Nanobody edits against a phage terminase small subunit

The target was the small subunit of a phage terminase from Bacillota, or possibly one domain of it.

Target sequence: MSMSPEQKEVNKIIKNTIKEMQEVNTYKPQFDATVKIYAETQQIYNRAYKDFIISGGKMMEEYTNNSGFTNIRKTATYLAIENLRSDLVNYRNILGLTPLGLKKINDEMKAKKKTSKLTQVMSKNG

Starting nanobody, numbered sequentially like the target: QVQLVESGGGLVQAGGSLRLSCGASGTTFSSYLMGWYRQASGKQRELVASISTDGITVYADSVKGRFTISRDNAKNTVYLQMNSLKPEDTAVYYCKASRLEDSFQYDYWGQGTQVTVSS

Predicted structure:
């Protein structure tokens, strides 16, 4: 009947993300699917990070393989956090919410505008 | 090597406020996960608050809404603002710094500062 706390958090992230995009003029309805997956990924990251801290913040663990050799590896929780963090940066770049992502979108807009002007000039002469 | 020094503890009446500070030396403070832990007499050390290198905070449920963790990387300092203090907040408060480097996790602890909340 009521929305889960997780879904409520995702909806808040969607709303805030769209607001951020509007502030830098990158929002279009065509981004709504990407905003949704970004928000879902951010919610998962927030939960995983909280669990990581509460469980002691262990980044590395020892494990012994079937041959008896002991090695050091990232904990599953920390590895998930690293992967989610990388994904979140990628989504923010795509949405124009990083300096690099914003520059790339703006550069693409300049290139389209330049091409359109050339096409108009060629049409007038032809 | 990181050295951590806590300050700001003391005796305070219930409902009062304290601000704990933890100064770090000998390192690039901005690369460390920072946290505050506490240990009441006869109990296990427990998380109070944590702040990541990216500024993401986690709070224990018992302090959420009353305590605020923050960091100032320019001053190599992490803070814990404690408001609306209760007698059950009485404990030794410890600063912790954690970092992963070359597949090894390095954890550093301060000596602790006593917080006593009288009713």

The target site combined a helical face, including Tyr45, Tyr49, Lys50, Phe52, Ile53, Tyr78, Ile81 and Arg85, with the Gly56 to Met59 loop and the strand residues Met60 and Ile72. All structures and binding outcomes here were predicted computationally, and none was measured.

1. S50R replaced a CDR2 serine that rested against target Ile53. Relative to the starting design, the mutant was predicted to bind far worse. It had no reliable pose, perhaps because arginine was too long for the space.

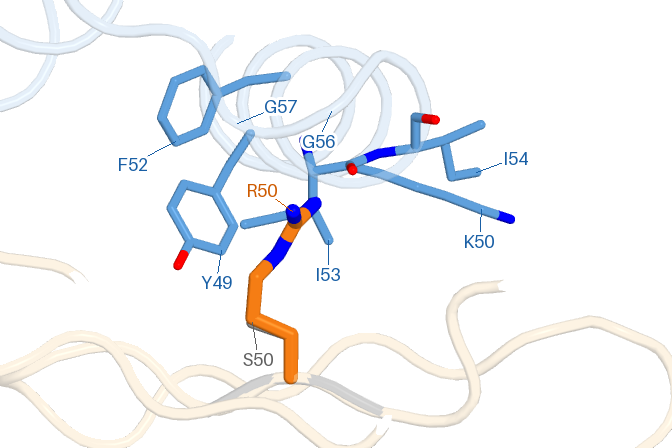
S50R overlaid on the earlier pose near target Tyr49 and Ile53, with the old side chain gray, the new one orange and target residues blue. Throughout, dashed lines are the polar contacts of just the one model drawn; a bond that most other predictions lack is treated as absent in the text.

2. D54T removed a CDR2 salt bridge to target Arg85, and F104R replaced a CDR3 residue that grazed target Ile72. The modelled interface was plausibly more stable, and this became the running best. Thr54 made no steady contact and Arg104 stayed peripheral. Binder Ser52 lost its packing on target Tyr49, while binder Leu47 reached target Ile54 and binder Asp61 formed a salt bridge with target Lys50. The benefit may have been indirect, and neither edit could be credited alone.

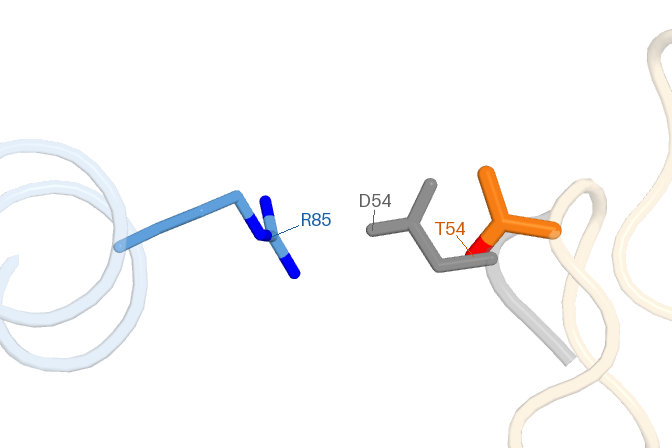
D54T beside target Arg85.

3. L33W enlarged a CDR1 leucine that lay against target Ile53. According to the prediction, this likely diminished binding. Trp33 added target Phe52 and CDR2 gained hydrogen bonds to target Tyr49, but the recent contacts of binder Leu47 and Asp61 disappeared. In this background, fitting the ring may have cost more than it returned.

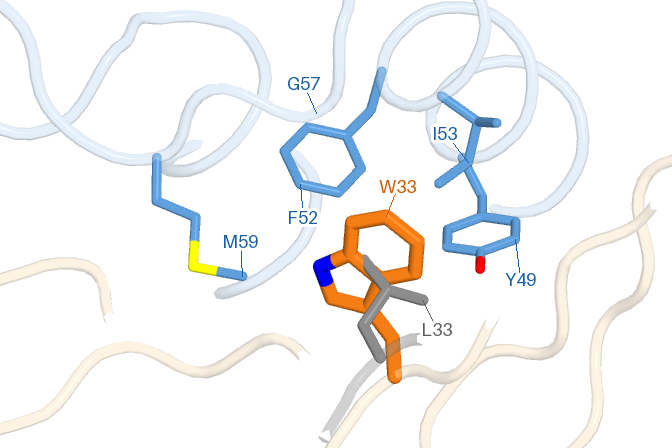
L33W among target Tyr49, Phe52 and Ile53.

4. V58L lengthened a CDR2 valine that touched target Tyr49, Lys50 and Ile53. Relative to the running best, it was expected to bind worse. Leu58 kept those partners and CDR2 gained hydrogen bonds to target Tyr49, but binder Leu47 and Asp61 again lost their added contacts. The extra carbon possibly nudged the neighboring framework away.

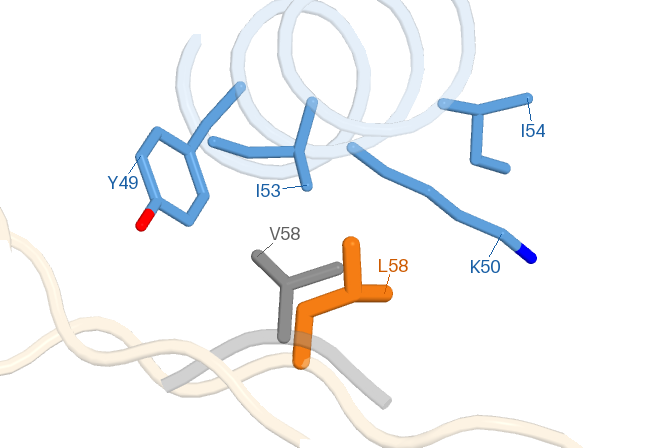
V58L with target Tyr49, Lys50 and Ile53.

5. L100V, R104Y and Q105L changed CDR3. Leu100 had packed against target Met59, Met60 and Tyr78, Arg104 had brushed target Ile72, and Gln105 had hydrogen bonded to the target backbone at Gly57 and Met59. The computed interface was far less stable, with no dependable pose. Leucine's side chain cannot make glutamine's hydrogen bonds and valine has less reach than leucine, so either loss could have contributed.

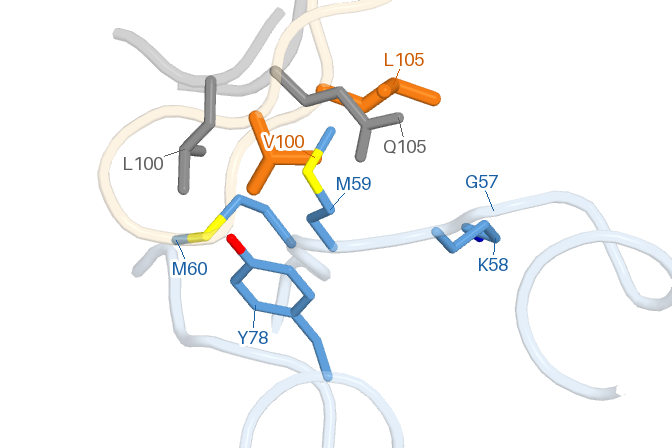
Q105L and L100V overlaid on the earlier pose near target Gly57, Met59, Met60 and Tyr78.

6. S98L and S103P replaced CDR3 serines in light contact with the target, Ser98 at Met59 and Ser103 at Met60 and Ile72. The model indicated greatly diminished binding and could not place the nanobody reliably. Leucine's bulk or proline's constrained backbone may have distorted the loop.

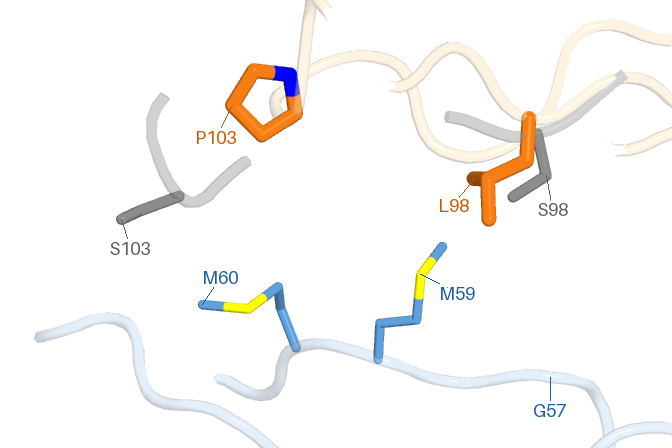
S98L and S103P overlaid on the earlier pose near target Met59 and Met60.

7. V58F put a ring where the binder's valine met target Tyr49, Lys50 and Ile53. Against the running best, predicted binding was far worse. No trustworthy pose emerged. Together with V58L, this suggested a tight space where the penalty grew with side-chain size.

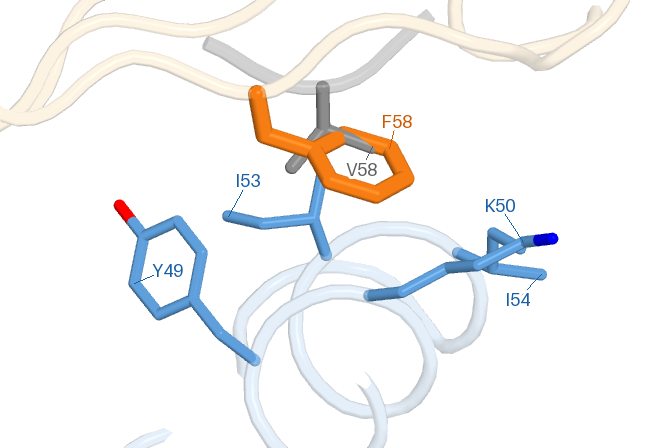
V58F with target Tyr49, Lys50 and Ile53.

8. S52E replaced a CDR2 serine that only skimmed target Tyr49. The predicted interface was plausibly more stable, and the edit was carried forward. Glu52 packed against target Tyr45 and Tyr49, with a hydrogen bond to the former and a backbone hydrogen bond to the latter. Binder Leu33 and Ser50 also engaged target Tyr49, although Leu47, Val58 and Asp61 gave up contacts. Glutamate probably suited these tyrosines by offering both a carbon stem for packing and a polar tip.

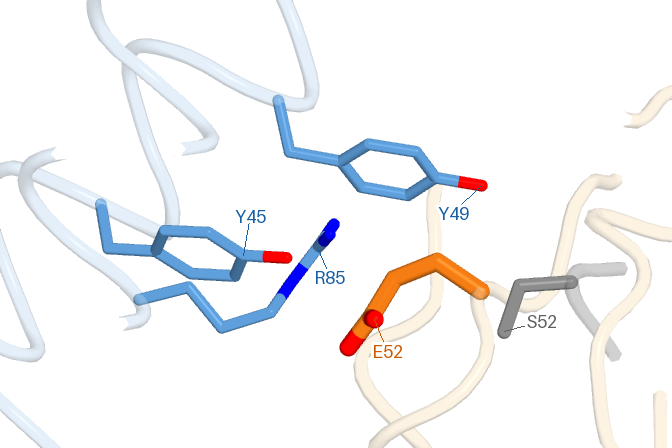
S52E with target Tyr45, Tyr49 and Arg85.

9. I56D, T57I and S103R came together. Binder Ile56 had lain against target Tyr45, Asn46 and Tyr49, while Thr57 had grazed target Tyr49, and Ser103 target Met60 and Ile72. By the model's account, binding likely fell sharply. Asp56 hydrogen bonded to target Tyr45 and Arg103 to the backbone of target Ile72, but binder Leu33 and Ser50 lost their hold on target Tyr49. The cost of burying a charge in place of isoleucine was one possible cause.

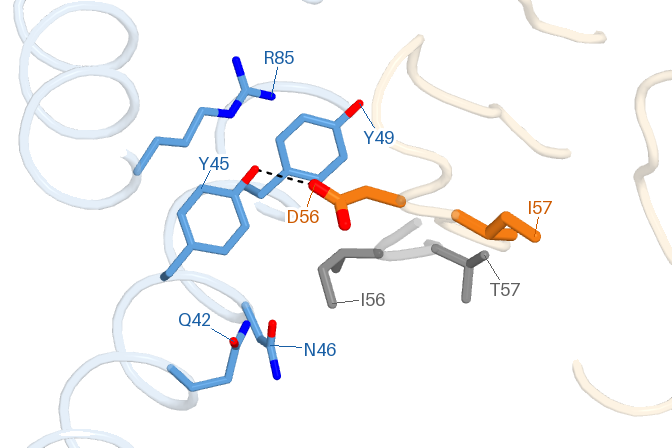
I56D and T57I near target Tyr45, Asn46 and Tyr49.

10. Y32F and L33W changed CDR1, where Tyr32 had no steady contact and Leu33 touched target Tyr49, Phe52 and Ile53. The mutant was predicted to bind about as well as the running best and was not kept. Phe32 stayed unengaged, while Trp33 left target Ile53 and reached Met59, Tyr78 and Ile81. Binder Ile51 and Thr53 gained hydrogen bonds. The contacts did not explain why this broader footprint brought no gain.

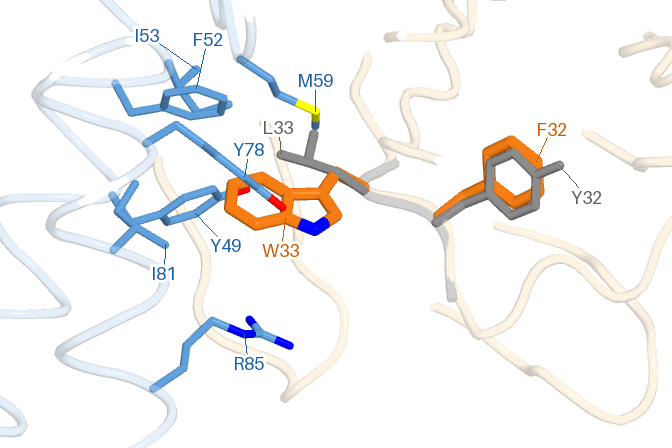
L33W and Y32F with target Tyr49, Phe52, Tyr78 and Ile81.

11. L33S, T54E and S103A replaced the binder's leucine on target Tyr49, Phe52 and Ile53, its threonine now on target Arg85, and its serine near target Met60 and Ile72. The modelled interface was much less stable. The pose shifted, Ser33 held no steady contact, and Glu54 lay against target Val89. Removing hydrophobic cover from the aromatic patch was a plausible cause, though not an isolated one.

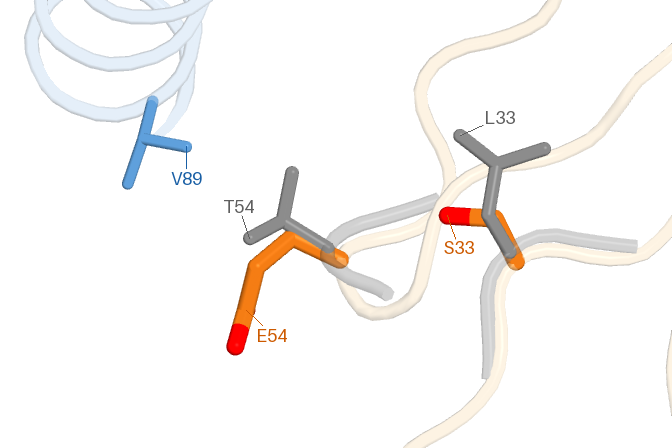
L33S and T54E with target Val89, the old binder overlaid on the new pose.

12. E52F, L100V and S103K altered the binder's glutamate on target Tyr45 and Tyr49, its leucine on target Met59, Met60 and Tyr78, and its peripheral serine near target Ile72. The prediction pointed to severely diminished binding, with no settled pose. Losing glutamate's hydrogen bond may have mattered, as may shortening Leu100, an edit shared with mutant 5.

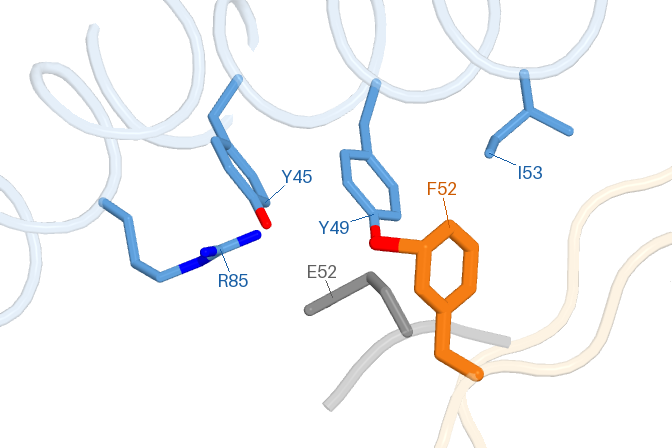
E52F near target Tyr45, Tyr49 and Arg85.

13. S31I replaced a CDR1 serine without steady contact, and S98P a CDR3 serine that brushed target Met59. Relative to the running best, expected binding was far worse. No reliable pose was found, and the sparse original contacts offered no explanation.

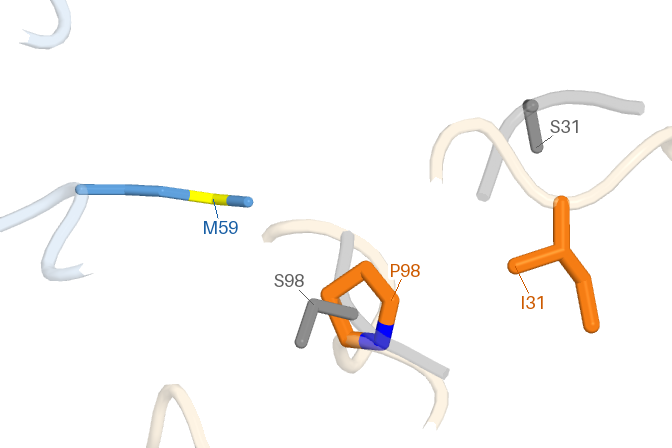
S98P and S31I overlaid on the earlier pose, with target Met59.

14. Y32F, L33W and S98P were combined. Binder Tyr32 had been unengaged, Leu33 had covered target Tyr49, Phe52 and Ile53, and Ser98 had grazed target Met59. The computed interface was plausibly more stable, making this the running best. Phe32 now packed against target Tyr49, Phe52, Tyr78, Ile81 and Arg85, Trp33 against target Tyr49, Phe52, Ile53 and Gly57, and Pro98 against target Met59. Only S98P separated this from mutant 10, so proline may have shaped CDR3 in a way that let both rings settle.

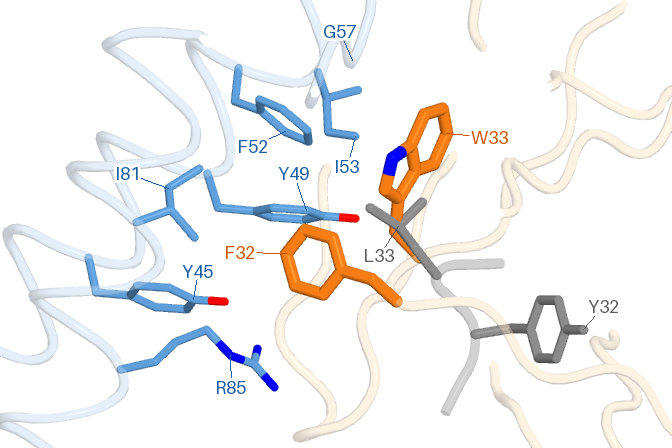
L33W and Y32F with target Tyr49, Phe52, Ile53 and Arg85.

15. F32G removed the binder ring lying on target Tyr49, Phe52, Tyr78, Ile81 and Arg85. Judging by the model, this likely diminished binding. Gly32 had no steady contact, and hydrogen bonds from binder Ile51 to target Tyr49 and binder Thr53 to target Arg85 vanished. The ring seemed both to fill the patch and to support CDR2.

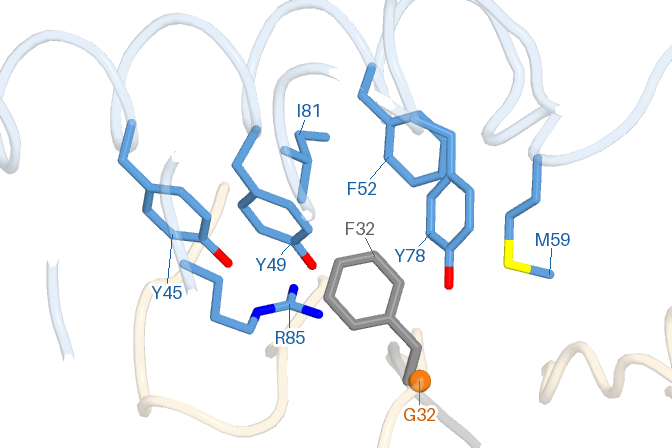
F32G among target Tyr49, Phe52, Tyr78 and Ile81.

16. S103R and Q105L replaced the binder's serine near target Met60 and Ile72 and its glutamine bonded to the backbone of target Gly57 and Met59. Compared with the running best, the mutant was predicted to bind worse. Arg103 stayed peripheral and binder Arg104 stopped packing against target Ile72. Leu105 still touched target Met59 and Met60 but lacked the hydrogen bonds, which was probably part of the cost.

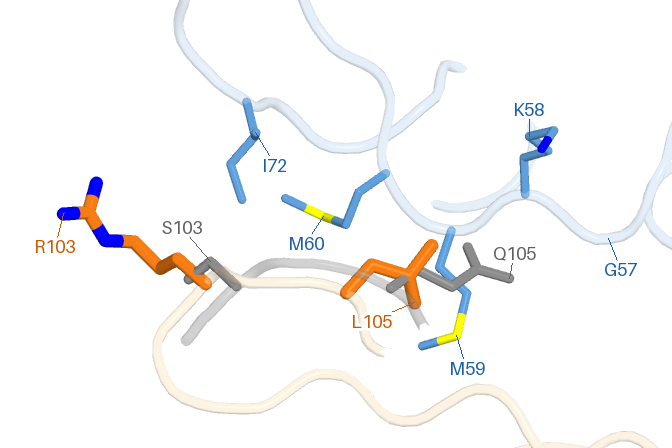
Q105L and S103R near target Gly57, Met59, Met60 and Ile72.

17. F32W enlarged the binder ring on target Tyr49, Phe52, Tyr78, Ile81 and Arg85. The modelled interface was plausibly as stable as before, and Phe32 was retained. Trp32 exchanged target Arg85 for Met59 and kept the rest, suggesting room for either aromatic.

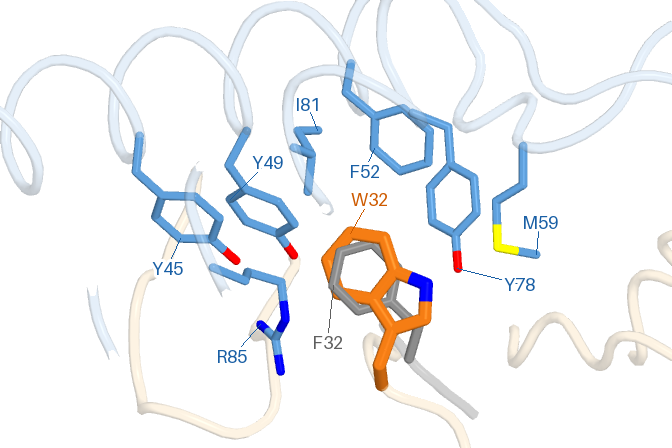
F32W among target Tyr49, Phe52, Met59 and Tyr78.

The best design overall was mutant 14, carrying Y32F, L33W, S52E, D54T, S98P and F104R. It was predicted to bind far better than the start, through a confidently modelled interface.

Final sequence: QVQLVESGGGLVQAGGSLRLSCGASGTTFSSFWMGWYRQASGKQRELVASIETTGITVYADSVKGRFTISRDNAKNTVYLQMNSLKPEDTAVYYCKAPRLEDSRQYDYWGQGTQVTVSS

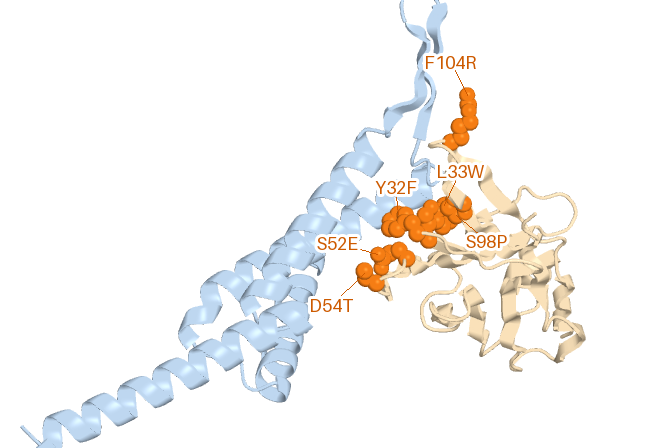
The final complex, with the target pale blue, the binder pale orange and side chains that differ from the start as orange spheres.

The predictions favored aromatic cover over target Tyr49 and Phe52, supplied by phenylalanine or tryptophan at binder position 32 and tryptophan at 33. Phe32 and Trp33 paid off only alongside Pro98. In CDR2 they favored small Ser50, compact Val58, hydrophobic Ile56 and Glu52, which hydrogen bonded to target Tyr45 and finally also formed a salt bridge with target Arg85. In CDR3 they favored Leu100 on the target's methionines and Gln105 bonding to its loop backbone, though both were tested only in combined edits. The changes to avoid were a long, charged side chain at binder position 50, added bulk at 58, loss of the ring at 32 and, less certainly, serine at 33, aspartate at 56 or nonpolar replacements at 52 and 105.